A binder for this site has to satisfy two kinds of chemistry at once. Exposed leucines and valines invite nonpolar contact, but they lie among glutamine and asparagine side chains that need hydrogen-bonding partners, and among glutamates and a lysine that call for opposite charge. The target is a DUF695 domain-containing protein from Hymenobacteraceae, and the binder is a nanobody. Every structure and every effect on binding described here is a computed prediction, not a laboratory result. Residues are numbered sequentially along each chain.

Target sequence: MAQSSNLAHLKALLTEEDTWTMAEGESSGTPFFLRFRPHLQDFVNTQQYTKRLIILWNYTSEDDYLFPTPEDADVMADVEEKLIEKLEEEAQTVLAFVYTGQDRREWHWYTTDVAAAQEQLNEALHQFDQLPLELTVEEDADWDQYLSILESMEDAEDEEASEEEK

Starting binder sequence: QVQLQESGGGLVQAGDSLRLSCTTSGSIYVNLAMGWFRQAPGEEREFGASISYSGGTNYADSVKGRFTISRDNAKNTVYLQMNSLKAEDTAVYYCAAGAIGTRSGVLEPFYWGQGTQVTVSS

Computed backbone of the complex, before any changes:
């Protein structure tokens, strides 16, 4: 009963109530972009999404900003769409943030079951030519990486508000 | 549908070398890490070595310096070169494919082979 209600709520966060925020920064003198869902606290609170699954695409940039070519970006968008469709079925796995910069894109997912996520990932990707995707996994039961992103954004907002008041 | 097939096991003398191979077949669309585990009679399966798709390696302390893992991605094959074999290396050696924990270096297997016996006599 409570689990069924909670599942419907979690699924709504990924659909009707879904929200994405974009931030940019700099690392070693070159820019990066970070896209993230700021509203995933209820997933954290379940304590069920203990593994962070990282899908890595190493691309070759053609400019000094080290971002993907338009062609790679188009394929990445198609791949992301299919991964979301498959991996987020029944809120088993959730895309929390996406890093882009310095010749790499990283999709960071939190999952309740890595083996199931790998099978769904393989099913989602069978329609594409072989892509330069690698997979790593981290234990991250407390969602430390995700929460550190939220803290960064909260600190930046506080600083911005303080400056505007002056 | 995904299968890992080991080969190269056998009976050797202490001090000898042996090379294990493992070939992956089936439909896998993301590039996986591969590795070797081993299990002596009456013991739990233990990590031996792993190699990421891009070539990064990790070894258990008990085999470091004596064993070398390598891979040929075009052939979907991983190799374990075992030198200076000791009686304590006697075990069933299992090939595995999966994902590497970036902090730990530990391979988390999704797929296992059937195992190949390595026996080292003195």
């Amino acid at each position: 009963m409570a689990q069924s209600s909670n599942l419907a709520h979690l699924k709504a966060l990924l659909t009707e109530e879904d929200t994405w925020t974009m931030a940019e920064g700099e690392s070693s003198g070159t820019p990066f972009f970070l896209r993230f869902r700021p509203h995933l606290q209820d997933f954290v609170n379940t304590q069920q999404y203990t593994k962070r699954l990282i899908i890595l695409w190493n691309y070759t940039s053609e400019d000094d900003y080290l971002f993907p070519t338009p062609e790679d970006a188009d394929v990445m968008a198609d791949v992301e769409e299919k991964l979301i469709e498959k991996l987020e079925e029944e809120a088993q796995t959730v895309l929390a943030f996406v890093y882009t910069g310095q010749d790499r894109r990283e999709w960071h997912w939190y999952t309740t079951d890595v083996a199931a996520a790998q099978e769904q990932l393989n099913e989602a990707l069978h329609q594409f030519d072989q892509l330069p995707l690698e997979l790593t996994v981290e234990e991250d039961a407390d969602w430390d990486q995700y929460l550190s992103i939220l803290e960064s954004m909260e600190d930046a907002e506080d600083e911005e508000a303080s400056e505007e008041e002056k | 549908q995904v299968q890992l097939q080991e080969s190269g096991g056998g009976l050797v003398q202490a001090g000898d070398s042996l090379r294990l191979s493992c070939t992956t077949s089936g439909s896998i669309y993301v590039n996986l890490a591969m590795g070797w585990f081993r299990q002596a009679p009456g013991e739990e399966r233990e990590f031996g070595a792993s190699i990421s798709y891009s070539g990064g390696t990790n070894y258990a302390d008990s085999v470091k310096g004596r064993f070398t893992i390598s891979r040929d991605n075009a052939k979907n094959t991983v190799y374990l070169q075992m030198n200076s074999l000791k009686a304590e290396d006697t075990a069933v050696y299992y090939c595995a494919a999966g994902a590497i924990g970036t902090r730990s270096g530990v391979l988390e297997p999704f797929y296992w082979g059937q195992g190949t016996q390595v026996t080292v006599s003195s």

On the target, a helix presents Val114, Gln118, Leu121, Asn122 and Leu125, strands present Lys51, Ile54, Glu106 and Leu135 to Glu139, and a loop runs from His126 to Leu133. In the starting model, the binder's CDR1 lies along the helix and loop: the backbones of Ser27 and Tyr29 hydrogen-bond to Asn122, and Asn31 pairs with Leu133 through the backbone. CDR3 covers the strands, where Glu108 forms a salt bridge with Lys51, Phe110 packs on Val114, Gln118 and Leu135, and Tyr111 hydrogen-bonds to Gln118. Each round below is compared with the working design, the best version so far.

The first round tests p.Tyr29Phe/Asn31Ile in CDR1. The predicted outcome for engagement of the target is a large loss, and the starting design is kept. Asn31 had hydrogen-bonded to target Gln130 and to the backbone of Leu133. No reliable pose is predicted for the double mutant, so its contacts cannot be compared, but isoleucine cannot make those side-chain hydrogen bonds, which may contribute.

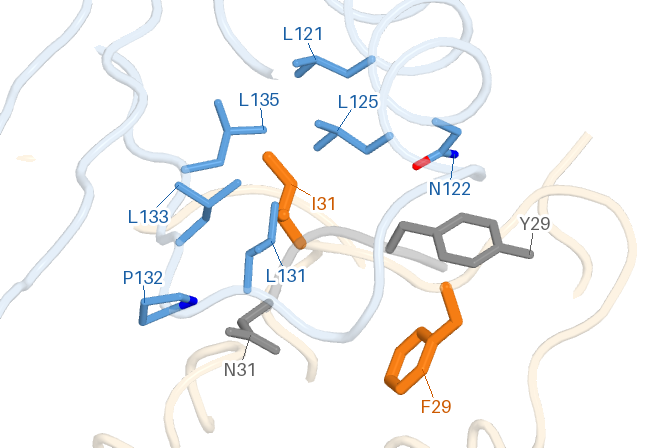
Close-up of p.Tyr29Phe/Asn31Ile, with the old side chains gray, the new ones orange and target residues including Asn122, Leu125 and Leu133 blue. Here and below, any dashes link polar atoms that lie close in one sampled model; the discussion ignores those that don't recur across predictions.

The second round makes p.Ser27Leu/Tyr29Phe. This variant is annotated as affinity-lowering in the model, by a plain margin, and is set aside. Both backbone hydrogen bonds to target Asn122 remain, as does the packing of residue 29 on Asn122, Leu125 and His126. The listed contacts therefore do not explain the loss, and the two mutations cannot be separated.

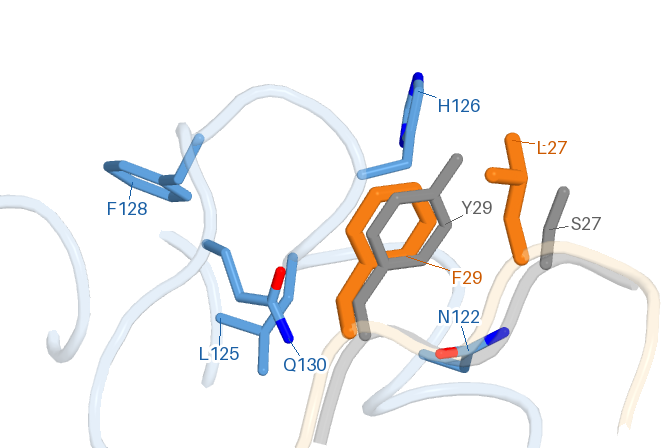
Close-up of p.Ser27Leu/Tyr29Phe beside target residues Asn122, Leu125, His126, Phe128 and Gln130.

The third round places p.Gly101Asn in CDR3. Here is the predicted call: binding is up, plainly, and Asn101 enters the working design. Glycine had only grazed target Val137, whereas asparagine packs on it. Nearby, Thr102 gains a hydrogen bond to the Val137 backbone, although Ala99 loses its contact with Val137 and Glu108 now sits near the like-charged Glu139. The added side-chain contact plausibly accounts for some of the gain.

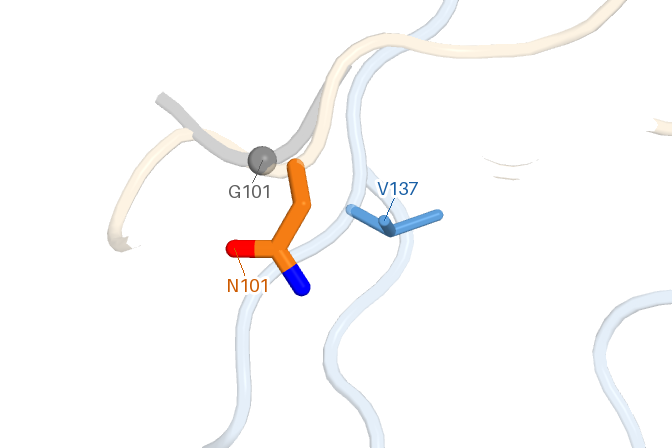
Close-up of p.Gly101Asn beside target Val137.

Next comes p.Ala99Ser/Asn101Tyr. The predicted strength of binding shrinks greatly, and the working design stands. Ser99 keeps the contacts of Ala99 with target Leu135 and Thr136. Tyr101 reaches Lys51, Val137 and Glu139, but the salt bridge between Glu108 and Lys51 disappears, along with the hydrogen bond from Thr102 to the Val137 backbone. A neutral tyrosine probably compensates poorly for the lost charge pairing, though neither mutation is tested alone.

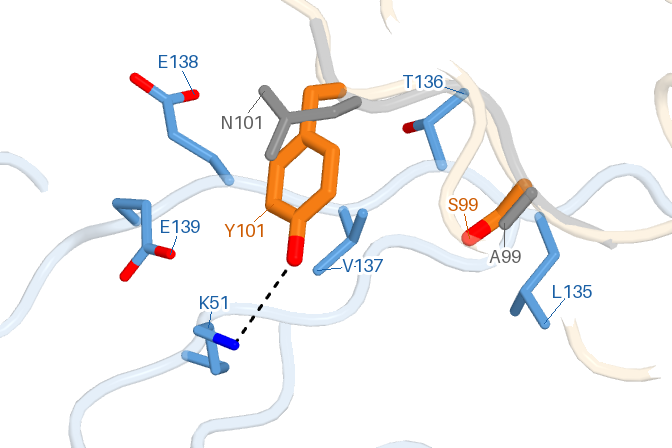
Close-up of p.Ala99Ser/Asn101Tyr with target residues Lys51, Leu135, Thr136, Val137, Glu138 and Glu139.

The following round joins CDR1 and CDR3 in p.Ile28Pro/Tyr111Leu. If the binder takes on this pair, its engagement with the target is predicted to be severely impaired, so neither mutation is kept. Ile28 had made only slight contact with target Asn122 and Gln130, while Tyr111 packed on Gln118 and hydrogen-bonded to it. No dependable pose emerges to show what replaces these contacts. Leucine's inability to hydrogen-bond through its side chain may matter, but the effect of proline is not isolated.

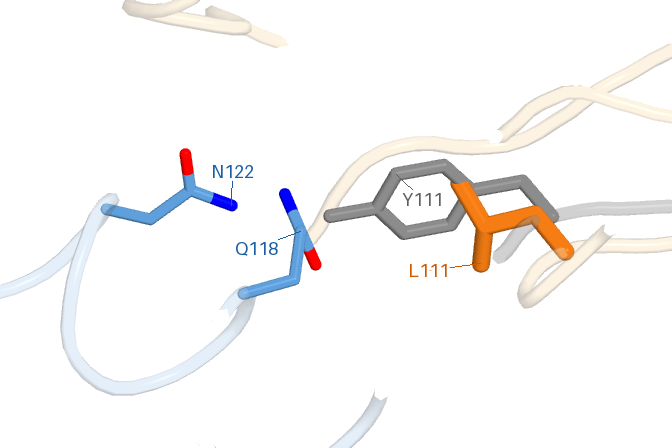
Close-up of p.Tyr111Leu near target residues Gln118 and Asn122.

The sixth round introduces p.Val30His/Thr102Arg. The predicted outcome is an improvement of plain size, and both mutations are carried forward. Val30 had packed on target Leu121, Leu133 and Glu134; His30 instead hydrogen-bonds to Gln118 and packs on Gln118, Leu121, Asn122 and Leu135. Arg102 forms a salt bridge with Glu106 and packs on Ile54 and Thr136, despite lying near the target's like-charged Arg52. New polar and charged pairings probably help, but the pair cannot be divided into individual contributions.

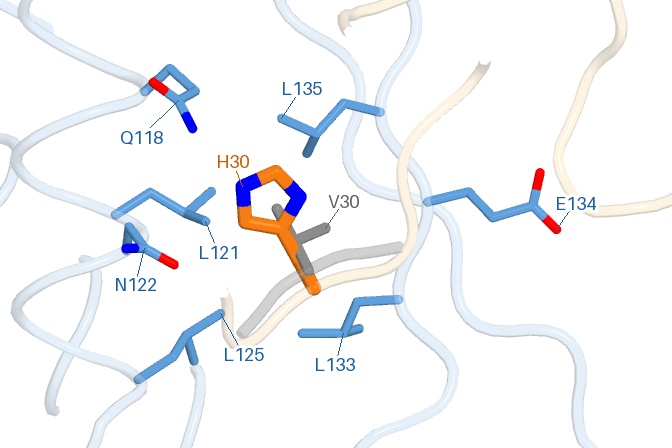
Close-up of p.Val30His beside target residues including Gln118, Leu121, Asn122 and Leu135.

The next round changes two CDR3 positions, p.Glu108Asp/Phe110Tyr. The variant is predicted to be strongly affinity-lowering, and Glu108 and Phe110 are retained. Asp108 loses the salt bridge to target Lys51 and has only marginal contact with Val114 and Val137. Tyr110 packs on Ala115 and Gln118 but leaves Val114 and Leu135. Aspartate's shorter side chain may fall short of the lysine; the share due to tyrosine is unknown.

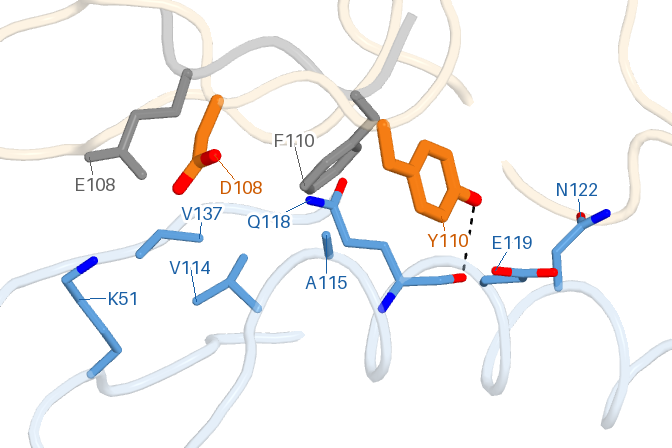
Close-up of p.Glu108Asp/Phe110Tyr with target residues including Lys51, Val114, Gln118 and Val137.

In round eight, p.Asn101Asp is the only mutation. Predicted binding is flat, so the working design keeps asparagine. Either side chain makes only slight contact with target Val137 and Glu138. Elsewhere, Asn31 gains a hydrogen bond to Gln130, and Glu108 is no longer close to Glu139. With so little direct contact at position 101, the small effect of the added negative charge is understandable.

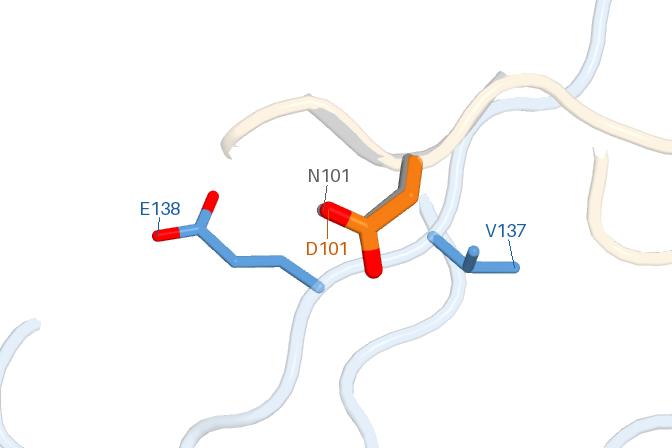
Close-up of p.Asn101Asp near target residues Val137 and Glu138.

The ninth round returns to CDR1 with p.Asn31Tyr. For this variant, the predicted strength of binding shrinks greatly, and Asn31 stays. Tyr31 packs on target Leu121, Leu125, Leu133 and Leu135, but the backbone pairing with Leu133 is lost. So are the backbone hydrogen bonds of Ser27 and Tyr29 to Asn122 and the His30 hydrogen bond to Gln118. New hydrogen bonds from Tyr53 and Ser54 appear not to compensate. More nonpolar contact here seems to come at too high a polar cost.

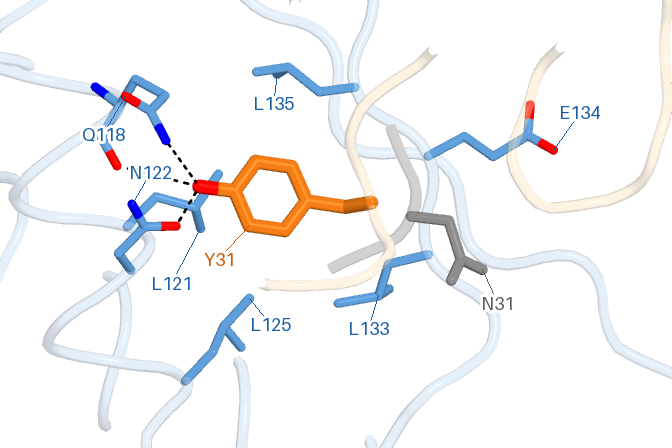
Close-up of p.Asn31Tyr among target residues including Leu121, Leu125, Leu133 and Leu135.

The next round applies p.His30Val/Arg102Val. Engagement with the target is predicted to be severely impaired, and His30 and Arg102 remain. Val30 packs on target Leu121, Leu133, Glu134 and Leu135 but loses the contacts with Gln118. Val102 still packs on Thr136 and pairs with the Val137 backbone, yet cannot form the salt bridge to Glu106. Loss of polar and charged partners is a likely cause, shared between the two positions in unknown proportion.

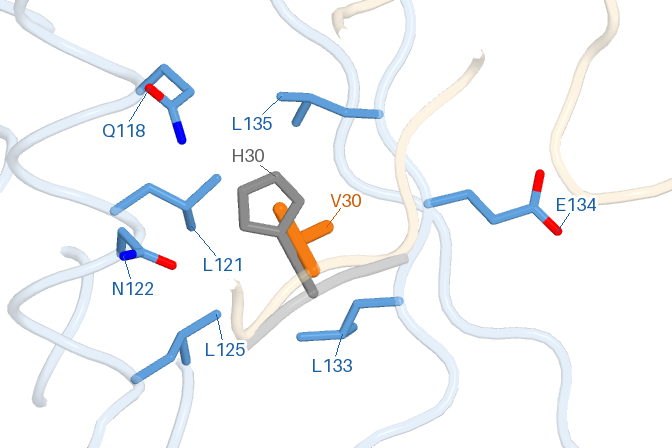
Close-up of p.His30Val with target residues including Gln118, Leu121, Leu133 and Leu135.

Round eleven combines p.Tyr29Asp/Tyr111Arg. The predicted outcome is a large loss, and both tyrosines are retained. Asp29 gives up the packing on target Asn122, Leu125 and His126 and the backbone hydrogen bond to Asn122. Arg111 makes only slight contact with Gln118 and Asn122, without the tyrosine's hydrogen bond. Replacing two aromatic side chains with charged ones appears to cost contact on this helix, but the individual effects remain unresolved.

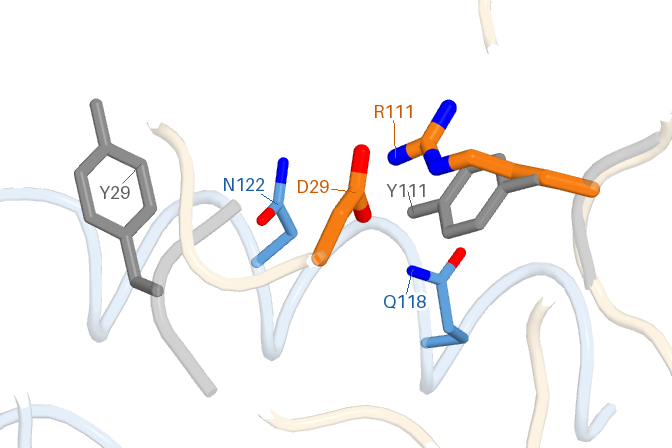
Close-up of p.Tyr29Asp/Tyr111Arg, with the old binder laid onto the new pose, near target Gln118 and Asn122.

The same positions receive different residues in p.Tyr29Lys/Tyr111His. This variant is predicted to be strongly affinity-lowering, and the working design is unchanged. Lys29 keeps the tyrosine's packing and adds side-chain hydrogen bonds to the backbones of target His126 and Phe128. His111, by contrast, has only slight contact with Gln118, where Tyr111 had packed and hydrogen-bonded. The weakened contact at position 111 is the likelier cause, though this pair alone cannot prove it.

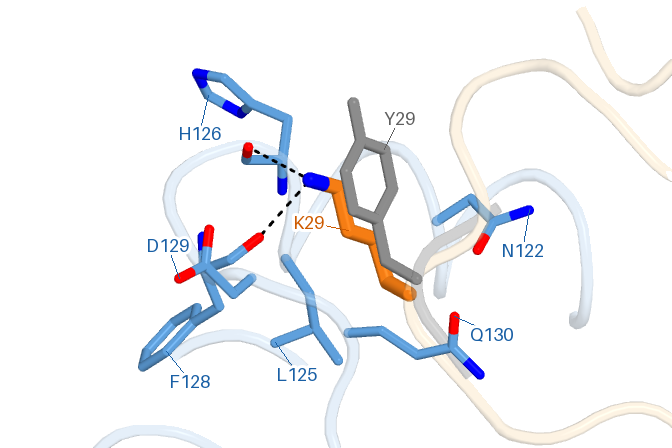
Close-up of p.Tyr29Lys with target residues including Asn122, Leu125, His126 and Phe128.

The thirteenth round tests p.Asn31Arg/Phe110Thr. Here the predicted call is that binding is up, plainly, and both mutations join the working design. Arg31 packs on target Pro132 and Glu134 while keeping the backbone pairing with Leu133. Thr110 gives up Phe110's contacts with Val114 and Leu135, but packs on Ala115, Gln118 and Glu119 and hydrogen-bonds to Gln118. Tyr111 loses its own hydrogen bond to Gln118, while the Gly98 backbone gains one. Better-matched polar contacts may explain the gain, with credit shared between the mutations.

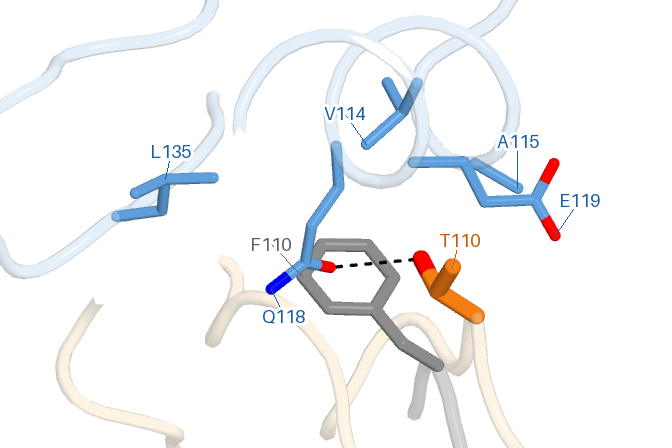
Close-up of p.Phe110Thr with target residues Val114, Ala115, Gln118, Glu119 and Leu135.

Next, p.Arg31Asn/Thr110Leu alters both of those positions. The predicted strength of binding shrinks greatly, so Arg31 and Thr110 stay. Asn31 hydrogen-bonds to target Gln130 but loses the backbone pairing with Leu133 and the contacts with Pro132 and Glu134. Leu110 still packs on Ala115 and Gln118, but its nonpolar side chain cannot hydrogen-bond to Gln118, a plausible part of the loss. The mutations are not separated.

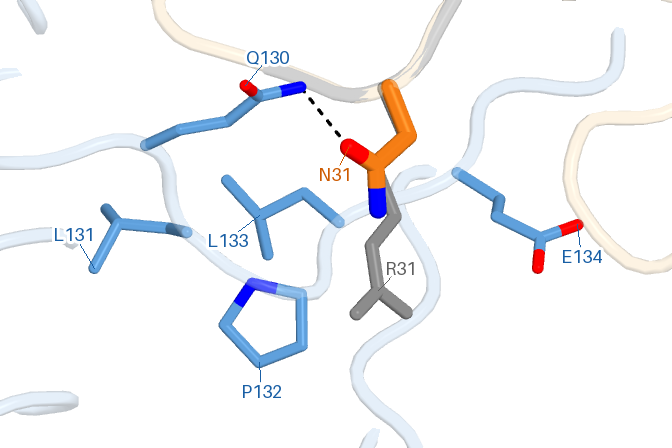
Close-up of p.Arg31Asn with target residues Gln130, Leu131, Pro132, Leu133 and Glu134.

Round fifteen makes the single mutation p.Gly98Tyr. If the binder takes it on, engagement with the target is predicted to be severely impaired, and Gly98 is retained. The glycine's backbone had hydrogen-bonded to target Gln118. The tyrosine variant gives no trustworthy pose, so the contacts cannot settle the cause; a bulky side chain where there was none may be hard to accommodate.

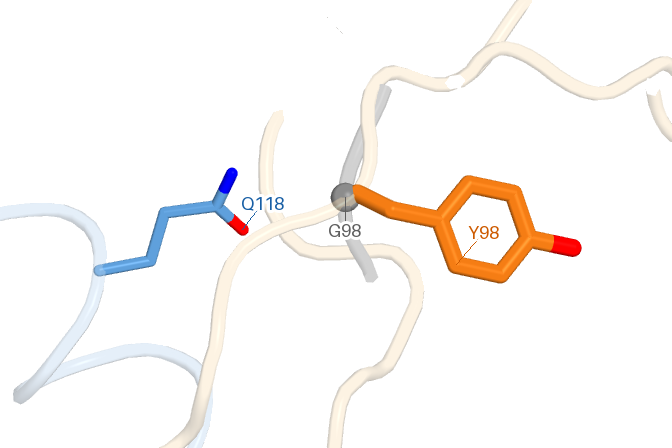
Close-up of p.Gly98Tyr, with the variant laid onto the earlier design's pose, near target Gln118.

The following round makes p.Ser54Asp/Gly98Leu. The predicted outcome is a large loss, and neither mutation is adopted. Ser54 had only light contact with target Glu134, while the Gly98 backbone hydrogen-bonded to Gln118. Again the model settles on no reliable pose. Side-chain bulk at position 98 is a possible reason, but a contribution from Asp54 cannot be excluded.

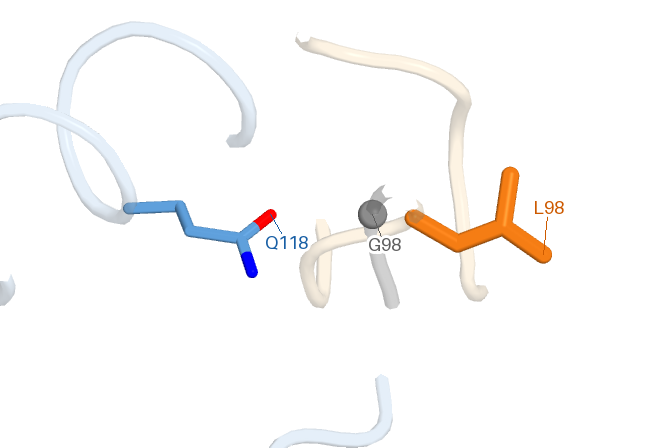
Close-up of p.Gly98Leu, with the variant laid onto the earlier design's pose, near target Gln118.

Round seventeen revisits CDR1 with p.Tyr29Lys/Arg31Asn. The variant is annotated as affinity-preserving in the model, and the working design keeps Tyr29 and Arg31. Lys29 retains the tyrosine's contacts and adds hydrogen bonds to the backbones of target His126 and Phe128. Asn31 gains a hydrogen bond to Gln130 and keeps the Leu133 backbone pairing, but loses contact with Glu134. These gains and losses may roughly offset one another.

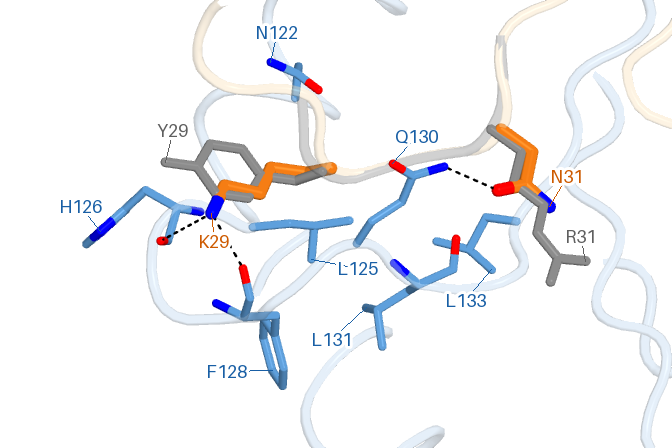
Close-up of p.Tyr29Lys/Arg31Asn with target residues including Asn122, His126, Phe128, Gln130 and Leu133.

Round eighteen introduces p.Asn101Gly/Arg102Thr. The predicted call is that binding is down, by a plain margin, and Asn101 and Arg102 are kept. Thr102 still hydrogen-bonds to target Thr136 and gains a bond to the Val137 backbone, but the salt bridge to Glu106 and packing on Ile54 are gone. The Gly98 backbone also loses its hydrogen bond to Gln118. Loss of the charged pairing probably contributes, although Gly101 changes at the same time.

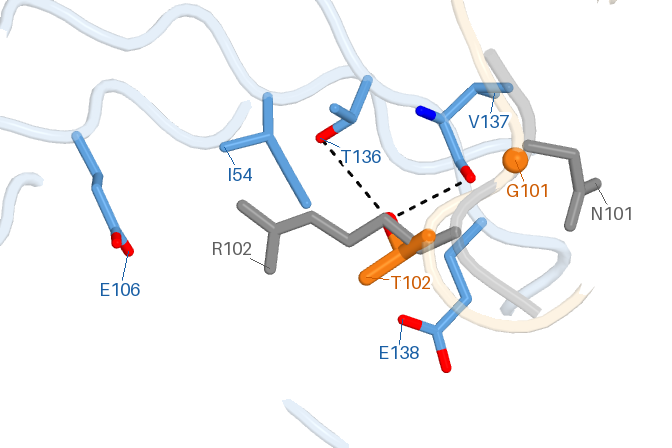
Close-up of p.Asn101Gly/Arg102Thr with target residues Ile54, Glu106, Thr136, Val137 and Glu138.

The best design overall is therefore the one established in round thirteen. It carries p.Val30His/Asn31Arg/Gly101Asn/Thr102Arg/Phe110Thr and is predicted to bind far better than the start.

Final binder sequence: QVQLQESGGGLVQAGDSLRLSCTTSGSIYHRLAMGWFRQAPGEEREFGASISYSGGTNYADSVKGRFTISRDNAKNTVYLQMNSLKAEDTAVYYCAAGAINRRSGVLEPTYWGQGTQVTVSS

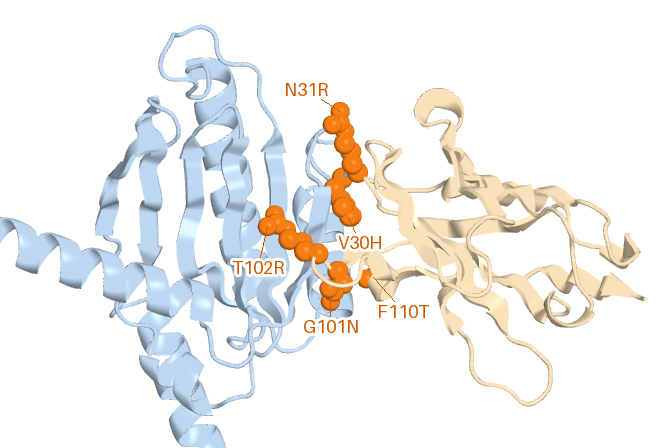
The whole final complex, with the target pale blue, the binder pale orange and the side chains that differ from the start shown as orange spheres.

Taken together, the predictions favor a binder that answers the site's polar and charged groups while keeping its nonpolar contacts. Around target Gln118 and Asn122, they favor histidine at position 30, a small hydrogen-bonding side chain such as threonine at 110, and tyrosine at 111, where leucine, arginine and histidine all appear in much weaker pairs. Glycine is the safest choice at 98: tyrosine alone is strongly unfavorable, and leucine fares badly in a pair. Position 29 suits a long side chain that can pack along Asn122, Leu125 and His126; tyrosine serves, and lysine seems tolerated, whereas aspartate loses those contacts.

Against the strands, a long acidic side chain at 108 suits Lys51, and a long basic one at 102 suits Glu106, while shorter or uncharged replacements accompany weaker predictions. Asparagine at 101 is favored over glycine, and aspartate is about equal. At 31, arginine near Glu134 belongs to the best design, but asparagine can be tolerated; tyrosine is clearly disfavored, and isoleucine appears only in a failing pair. The main things to avoid are bulk at 98, loss of the charge pairs, and nonpolar gains that sacrifice hydrogen bonds. Where mutations were tested only together, these preferences remain provisional.